Biochemist: The target is 40S ribosomal protein S12 from Euplotidae.

Target sequence: MADTEDVAALPKPEEKKQEKSILTELPKVIQKSQINDGLVHGLNEVVKALDRKEAQLCLLADDCAEDKYKVLVEAFCHQNNIPLIHVSERNKLGEWLGYFKRDEEGKIRKLRGVSSCALKEFGESTSALEYVLNYAKEEARHN

Starting nanobody: DVQLQASGGGSVQAGGSLRLSCVASQNGLFTGISGWYRQVPGSQRERVALIYKDVALYAGSVEGRFTISRDNAKNSIYLQMNNLKPEDSAVYYCRAFLSRDYWGQGTQVTVSS

Modelled complex:
């Protein structure tokens, strides 16, 4: 006498979510802001936006050579509680902003580095934006 | 109650000099970003100079002629204005950037040709 327990398993595997990182989500936020005409770039324009309290998020490249501007951008963001994310390279910011051309093979050429940008408008709220803002909050706690 | 008191304005001929002073009623108000701004009637207030620690930044129209400075012992910032031009005529405001903005009441600078 054998007991068999056949369970009609409905295999409903949860779709594996792609893991989010700052490298995947920040470009989405940048693109949305650009479409909404809400992004300025360049250290003078960023300082101007911060001074006028128009910036809602700032990005600053670690390899920026303009030390006095870096000091001012960091101080403005800290003092006014504006989220600030450091990006390792000017070339990374330039790439996310689309400041390049592609050759016949689709490779990126003539990439322009960008030292800083400020987002004045985000467009629609997205999960990418929520991720990025939370990331910036965690960065501020460690600095 | 935090107060910034601006002074040192006046009338001068083109080419002249003035020194503006701004005194804070509390210690430490000028430890953050601080600066001088100016406004003519009907226009937005414009940035003239900023100072933070040992870093100073100037508007292009005044670079080389104006110098911002800070004296922590006197709770003050200053604006030395040399080679003044009629277009420098405005009300000048000092500002202390901390968790809040603090503004002085303004001091009039009038430069006649």
């Amino acid at each position: 006498m054998a007991d068999t327990e056949d369970v009609a398993a409905l295999p409903k595997p949860e779709e594996k979510k792609q893991e989010k990182s700052i490298l995947t989500e920040l470009p989405k936020v940048i693109q949305k802001s650009q479409i909404n005409d809400g992004l300025v770039h360049g250290l003078n324009e960023v300082v101007k936006a911060l001074d006028r309290k128009e910036a809602q998020l700032c990005l600053l490249a670690d390899d920026c050579a303009e030390d006095k501007y870096k000091v001012l951008v960091e101080a403005f963001c800290h003092q006014n509680n504006i989220p600030l994310i450091h990006v390792s390279e000017r070339n990374k910011l330039g790439e996310w902003l689309g400041y390049f051309k592609r050759d016949e093979e689709g490779k990126i050429r003539k990439l322009r580095g960008v030292s800083s940008c400020a987002l004045k408008e985000f467009g629609e709220s997205t999960s990418a934006l929520e991720y990025v803002l939370n990331y910036a909050k965690e960065e501020a706690r460690h600095n | 109650d935090v107060q910034l008191q601006a002074s040192g304005g006046g009338s001068v001929q083109a080419g002249g000099s003035l020194r503006l002073s701004c005194v804070a009623s509390q210690n430490g108000l000028f430890t953050g970003i601080s600066g001088w701004y100016r406004q003519v009637p009907g226009s937005q207030r414009e940035r003239v100079a900023l100072i933070y620690k040992d870093v100073a930044l100037y508007a292009g129209s005044v670079e080389g002629r104006f110098t911002i400075s800070r004296d922590n012992a006197k709770n003050s910032i200053y604006l030395q204005m040399n080679n003044l031009k009629p277009e420098d005529s405005a009300v000048y405001y000092c500002r202390a950037f901390l968790s809040r903005d603090y503004w002085g009441q303004g001091t009039q600078v009038t430069v006649s040709s």

Structural biologist: Every structure and effect here comes from a computed prediction, not a measurement.

Biochemist: Numbering sequentially along each chain, the first step edits the binder from I to L at position 33 and F to L at 97. Is that a predicted downgrade?

Structural biologist: Yes, a large one, so the starting design stays. Its I33, in CDR1, rests against the target's A75, F76 and Q79, while F97, in CDR3, meets K53, F76 and N80. The variant has no reliable placement, and I can't separate the edits.

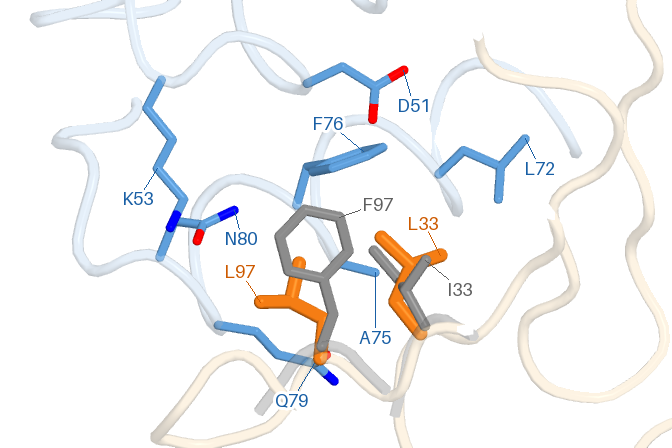
I to L at 33 and F to L at 97 near target F76 and Q79, with old side chains gray, new ones orange and target residues blue. Each close-up shows one of several predicted models, with close polar atoms joined by dashes; the discussion ignores those that don't recur across predictions.

Biochemist: Do F to N at 97 and S to H at 99 help, hurt or do nothing?

Structural biologist: They help in the prediction, and both carry forward. N97 only grazes the target's K53, Q79 and N80, and H99 loses serine's faint contact with Q79. A smaller, polar residue may suit that polar rim, but neither edit is isolated.

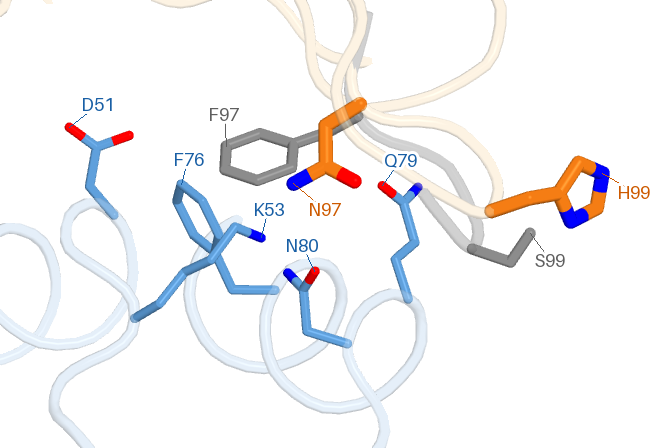
F to N at 97 and S to H at 99, with target K53, Q79 and N80.

Biochemist: What do N to D at 97 and H back to S at 99 do to affinity?

Structural biologist: Predicted affinity falls sharply, so we drop them. S99 brushes the target's Q79 again, but D97 has no lasting contact. Despite added packing elsewhere, the binder loses its D101 salt bridge to K53 and its R95 hydrogen bond to D51's backbone. The new negative charge may disturb that network.

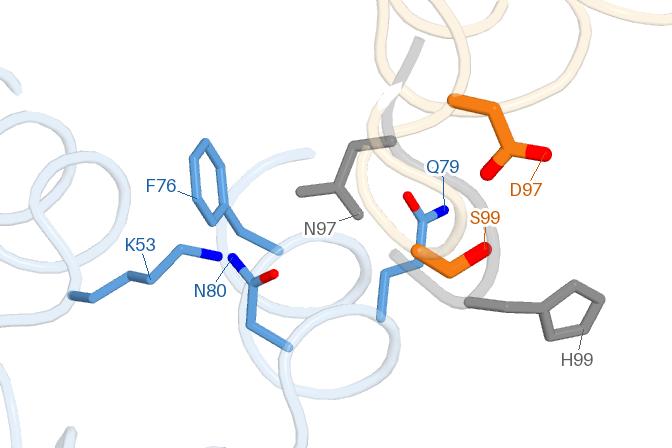
N to D at 97 and H to S at 99, with target K53 and Q79.

Biochemist: With L to F at 57, in CDR2, should we expect to keep, gain or lose binding?

Structural biologist: Likely lose it, so leucine stays. L57 lies against the target's Y69 and L72, whereas the ring trades Y69 for N44 and V47. The binder's R47 gains contact with V47, but V55 leaves L72 and R95 loses its backbone bond to D51, perhaps outweighing the gain.

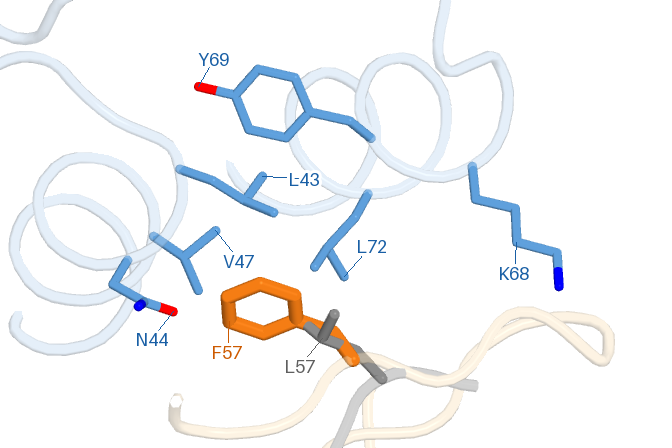
L to F at 57, with target N44, V47, Y69 and L72.

Biochemist: Would G to L at 32, in CDR1, improve our hit?

Structural biologist: No, it's a major predicted setback, and is discarded. Glycine hardly reaches the target's Q79, while leucine packs against it, but R95 again loses its backbone bond. The loop may need glycine's conformational freedom more than the extra contact.

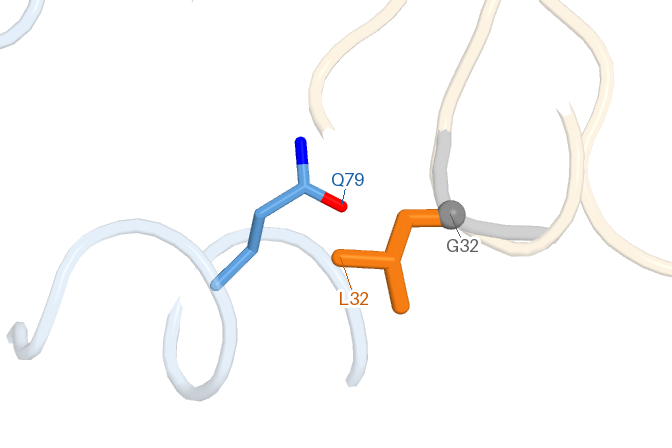
G to L at 32 beside target Q79.

Biochemist: Is Y to Q at 52 with L to F at 57 a downgrade from the best design so far?

Structural biologist: Yes, a severe one as modelled, with no dependable pose, so it goes. The binder's Y52, in CDR2, covers V71 and A75 on a target helix. F57 alone costs less, which suggests glutamine is a poor substitute for a ring over that nonpolar patch.

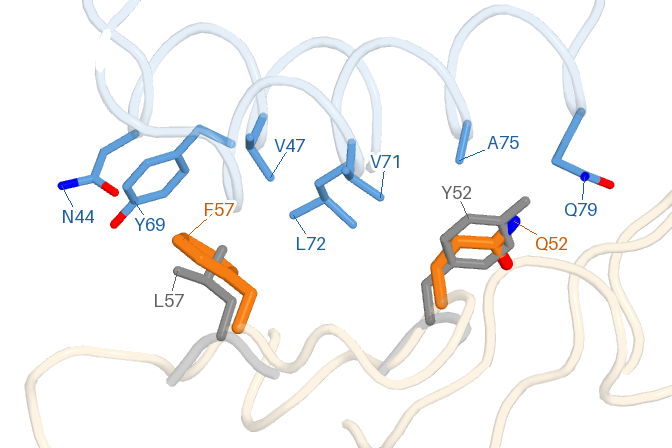
Y to Q at 52 and L to F at 57, with target V71, L72 and A75.

Biochemist: How would you rate L to Y at 50, in CDR2, with R to S at 95, in CDR3?

Structural biologist: The pair is predicted to hurt and isn't kept. Y50 retains leucine's contact with the target's F76, reaches V47 and hydrogen-bonds to D51. But S95 gives up arginine's salt bridge to D51, and the D101 bridge to K53 disappears. The binder's R100 pairs with D51 instead, apparently without making up the loss.

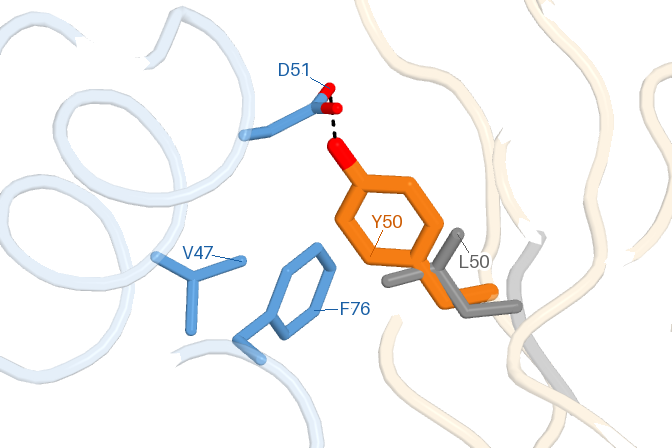
L to Y at 50, with target V47, D51 and F76.

Biochemist: How does affinity respond to V to L at 55 and L to A at 57?

Structural biologist: Computed affinity drops steeply, and we keep neither. V55, in CDR2, nestles against the target's K68, V71 and L72, beside L57. The variant can't be placed with confidence. Crowding at 55 or a gap at 57 could be responsible.

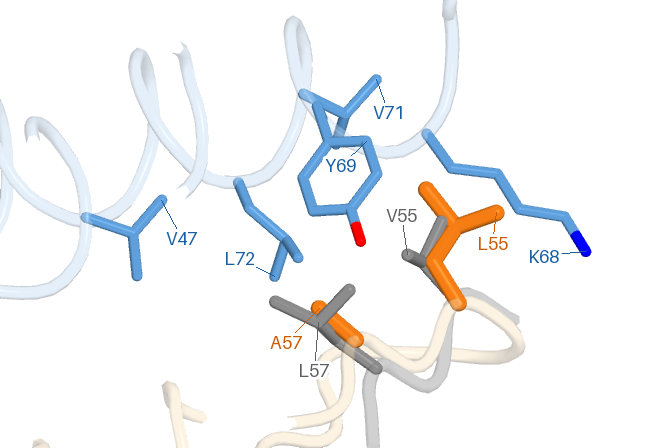
V to L at 55 and L to A at 57, with target K68, V71 and L72.

Biochemist: Would L to F at 50 and A to G at 56 keep, gain or lose binding?

Structural biologist: They're expected to lose a great deal, so both are dropped. L50 sits against the target's F76, and A56 just skims K68. Extra bulk or a looser CDR2 might be the cause, but there's no trustworthy pose to tell us.

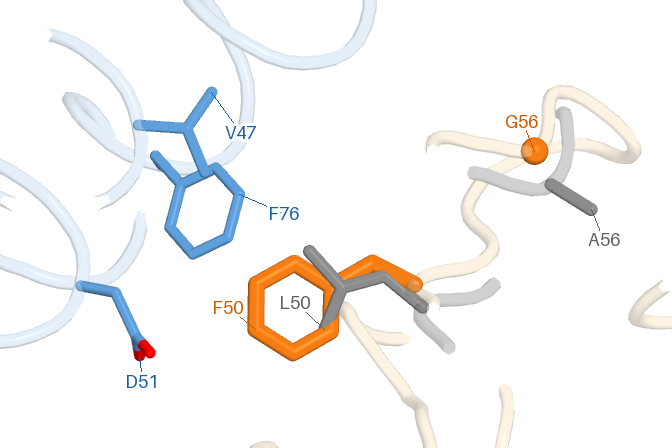
L to F at 50 and A to G at 56, with target V47, D51 and F76.

Biochemist: Would swapping in Y to H at 52 and L to T at 57 be an improvement?

Structural biologist: No, the prediction is far worse, and we make no swap. Both edits put smaller, more polar groups where the binder covers the target's Y69, V71, L72 and A75. Weaker hydrophobic packing is plausible, though the pose is too uncertain to show it.

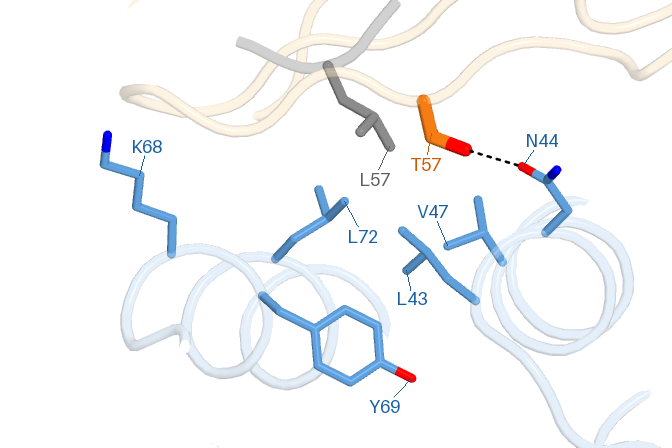
L to T at 57, with target Y69 and L72.

Biochemist: Should I count I to V at 33 with L to Q at 57 as a downgrade?

Structural biologist: Yes, a predicted downgrade, and we leave it behind. V33 preserves isoleucine's contacts and adds the target's L72. Q57 stays on L72 and hydrogen-bonds to N44, but leaves Y69. V55 also slips off L72, and R95 loses its backbone bond. I suspect the polar residue at 57, without being able to isolate it.

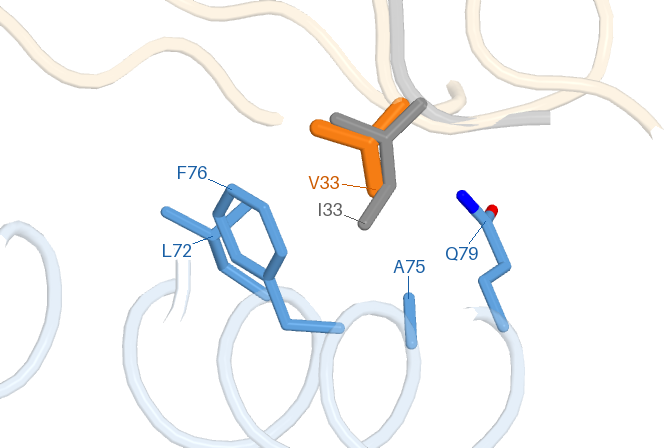
I to V at 33, with target L72, A75, F76 and Q79.

Biochemist: Is R to K at 95 helpful, harmful or neutral?

Structural biologist: Helpful, as computed, giving a new best design so far. Lysine keeps the salt bridge to the target's D51 and no longer sits close to the positive K53. Relieving that repulsion probably matters more than arginine's backbone hydrogen bond, which is lost.

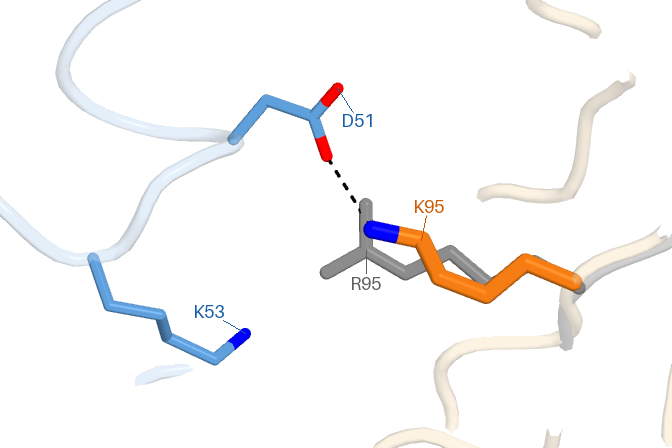
R to K at 95, with target D51 and K53.

Biochemist: With K95 in place, what does L to F at 57 do to affinity?

Structural biologist: There's no discernible predicted effect, so L57 remains. The ring keeps the target's Y69 and L72 and adds K68. The binder's I33, R47 and N97 gain packing, while V55 loses L72. The same edit hurts alongside R95, so its effect depends on the background.

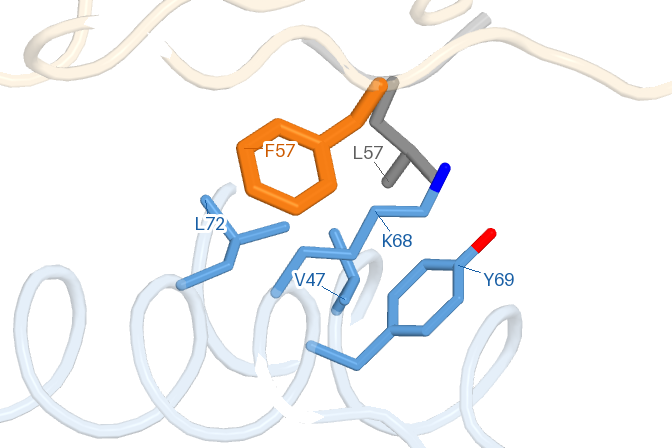
L to F at 57, with target K68, Y69 and L72.

Biochemist: Do you expect V to L at 55 with N to D at 97 to keep, gain or lose binding?

Structural biologist: I expect a heavy loss, and neither carries forward. The edits lengthen the side chain against the target's K68, V71 and L72, and charge a residue that makes a backbone hydrogen bond with Q79. No convincing pose emerges. Each appears in an earlier poor variant, but never alone.

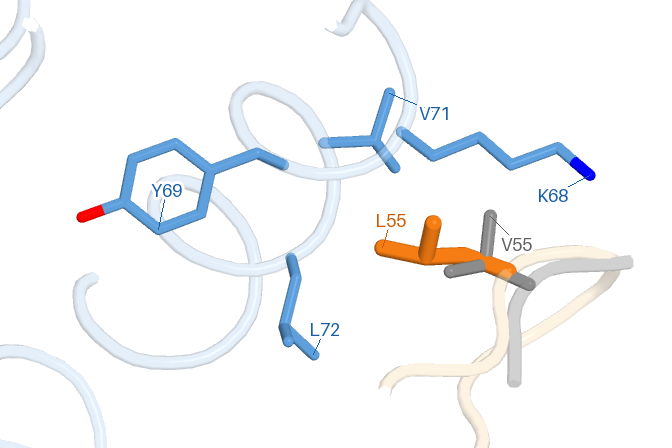
V to L at 55, with target K68, V71 and L72.

Biochemist: Would I to W at 33 and L to W at 57 improve the hit?

Structural biologist: No, they're a large modelled setback, and are dropped. I33 and L57 lie close against the target's helical surface from Y69 to Q79. Tryptophans may be too bulky there, though without a credible pose that's only an inference.

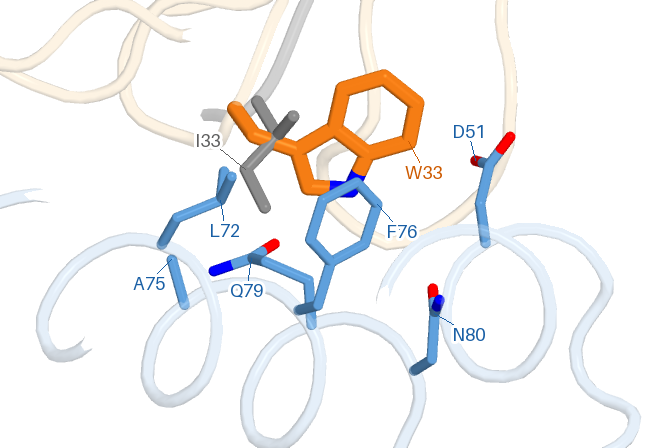
I to W at 33, with target A75, F76 and Q79.

Biochemist: Is A to T at 56 with L to F at 57 a downgrade?

Structural biologist: No, a predicted upgrade, and both are kept. T56 makes no steady contact, where alanine skims the target's K68. F57 leaves Y69 and spans L43, N44, V47 and L72. The binder's I33 gains L72 as V55 loses it, and framework R45 and R47 engage R52 and V47. Since F57 alone is neutral here, threonine seems to tip the balance, perhaps by shaping CDR2.

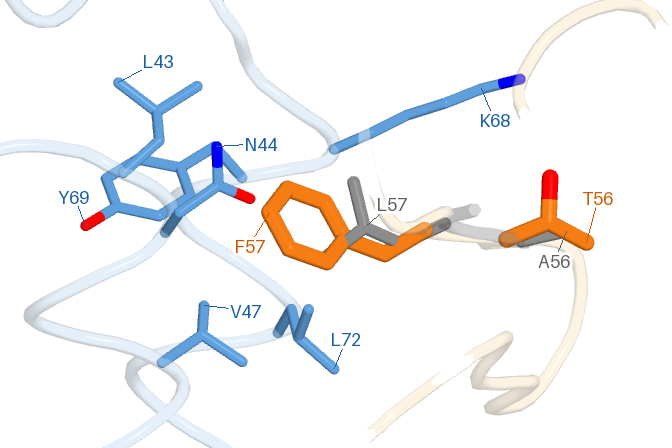
A to T at 56 and L to F at 57, with target L43, N44, V47 and L72.

Biochemist: Which design is best overall?

Structural biologist: That one, carrying T56, F57, K95, N97 and H99. It is predicted to be far better than the start, with a confidently modelled interface.

Final sequence: DVQLQASGGGSVQAGGSLRLSCVASQNGLFTGISGWYRQVPGSQRERVALIYKDVTFYAGSVEGRFTISRDNAKNSIYLQMNNLKPEDSAVYYCKANLHRDYWGQGTQVTVSS

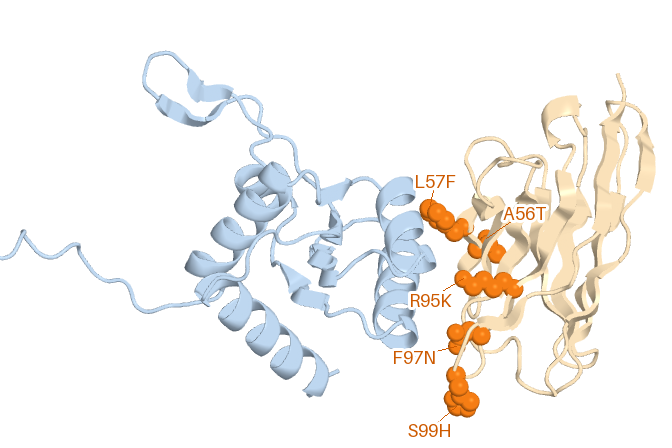
The final complex, with the target pale blue, the binder pale orange and side chains that differ from the start as orange spheres.

Biochemist: What does this target want from a binder?

Structural biologist: The predictions favor hydrophobic cover for its helices: the binder's I33 and L50 on F76, Y52 on V71 and A75, compact V55 by K68, and F57, accompanied by T56, reaching from L43 and V47 to L72.

They also favor matched charges, with binder K95 on D51 and D101 on K53, and neutral N97 by Q79. Framework Y37 hydrogen-bonds to D51, Q44 and R45 to R52, and R47 to N44.

They argue against leucine at binder position 32 and crowding K53 with positive charge. From paired edits, and so less certainly, I'd also avoid smaller polar residues at 52 or 57, leucine at 55, tryptophans at 33 and 57, serine at 95 and aspartate at 97.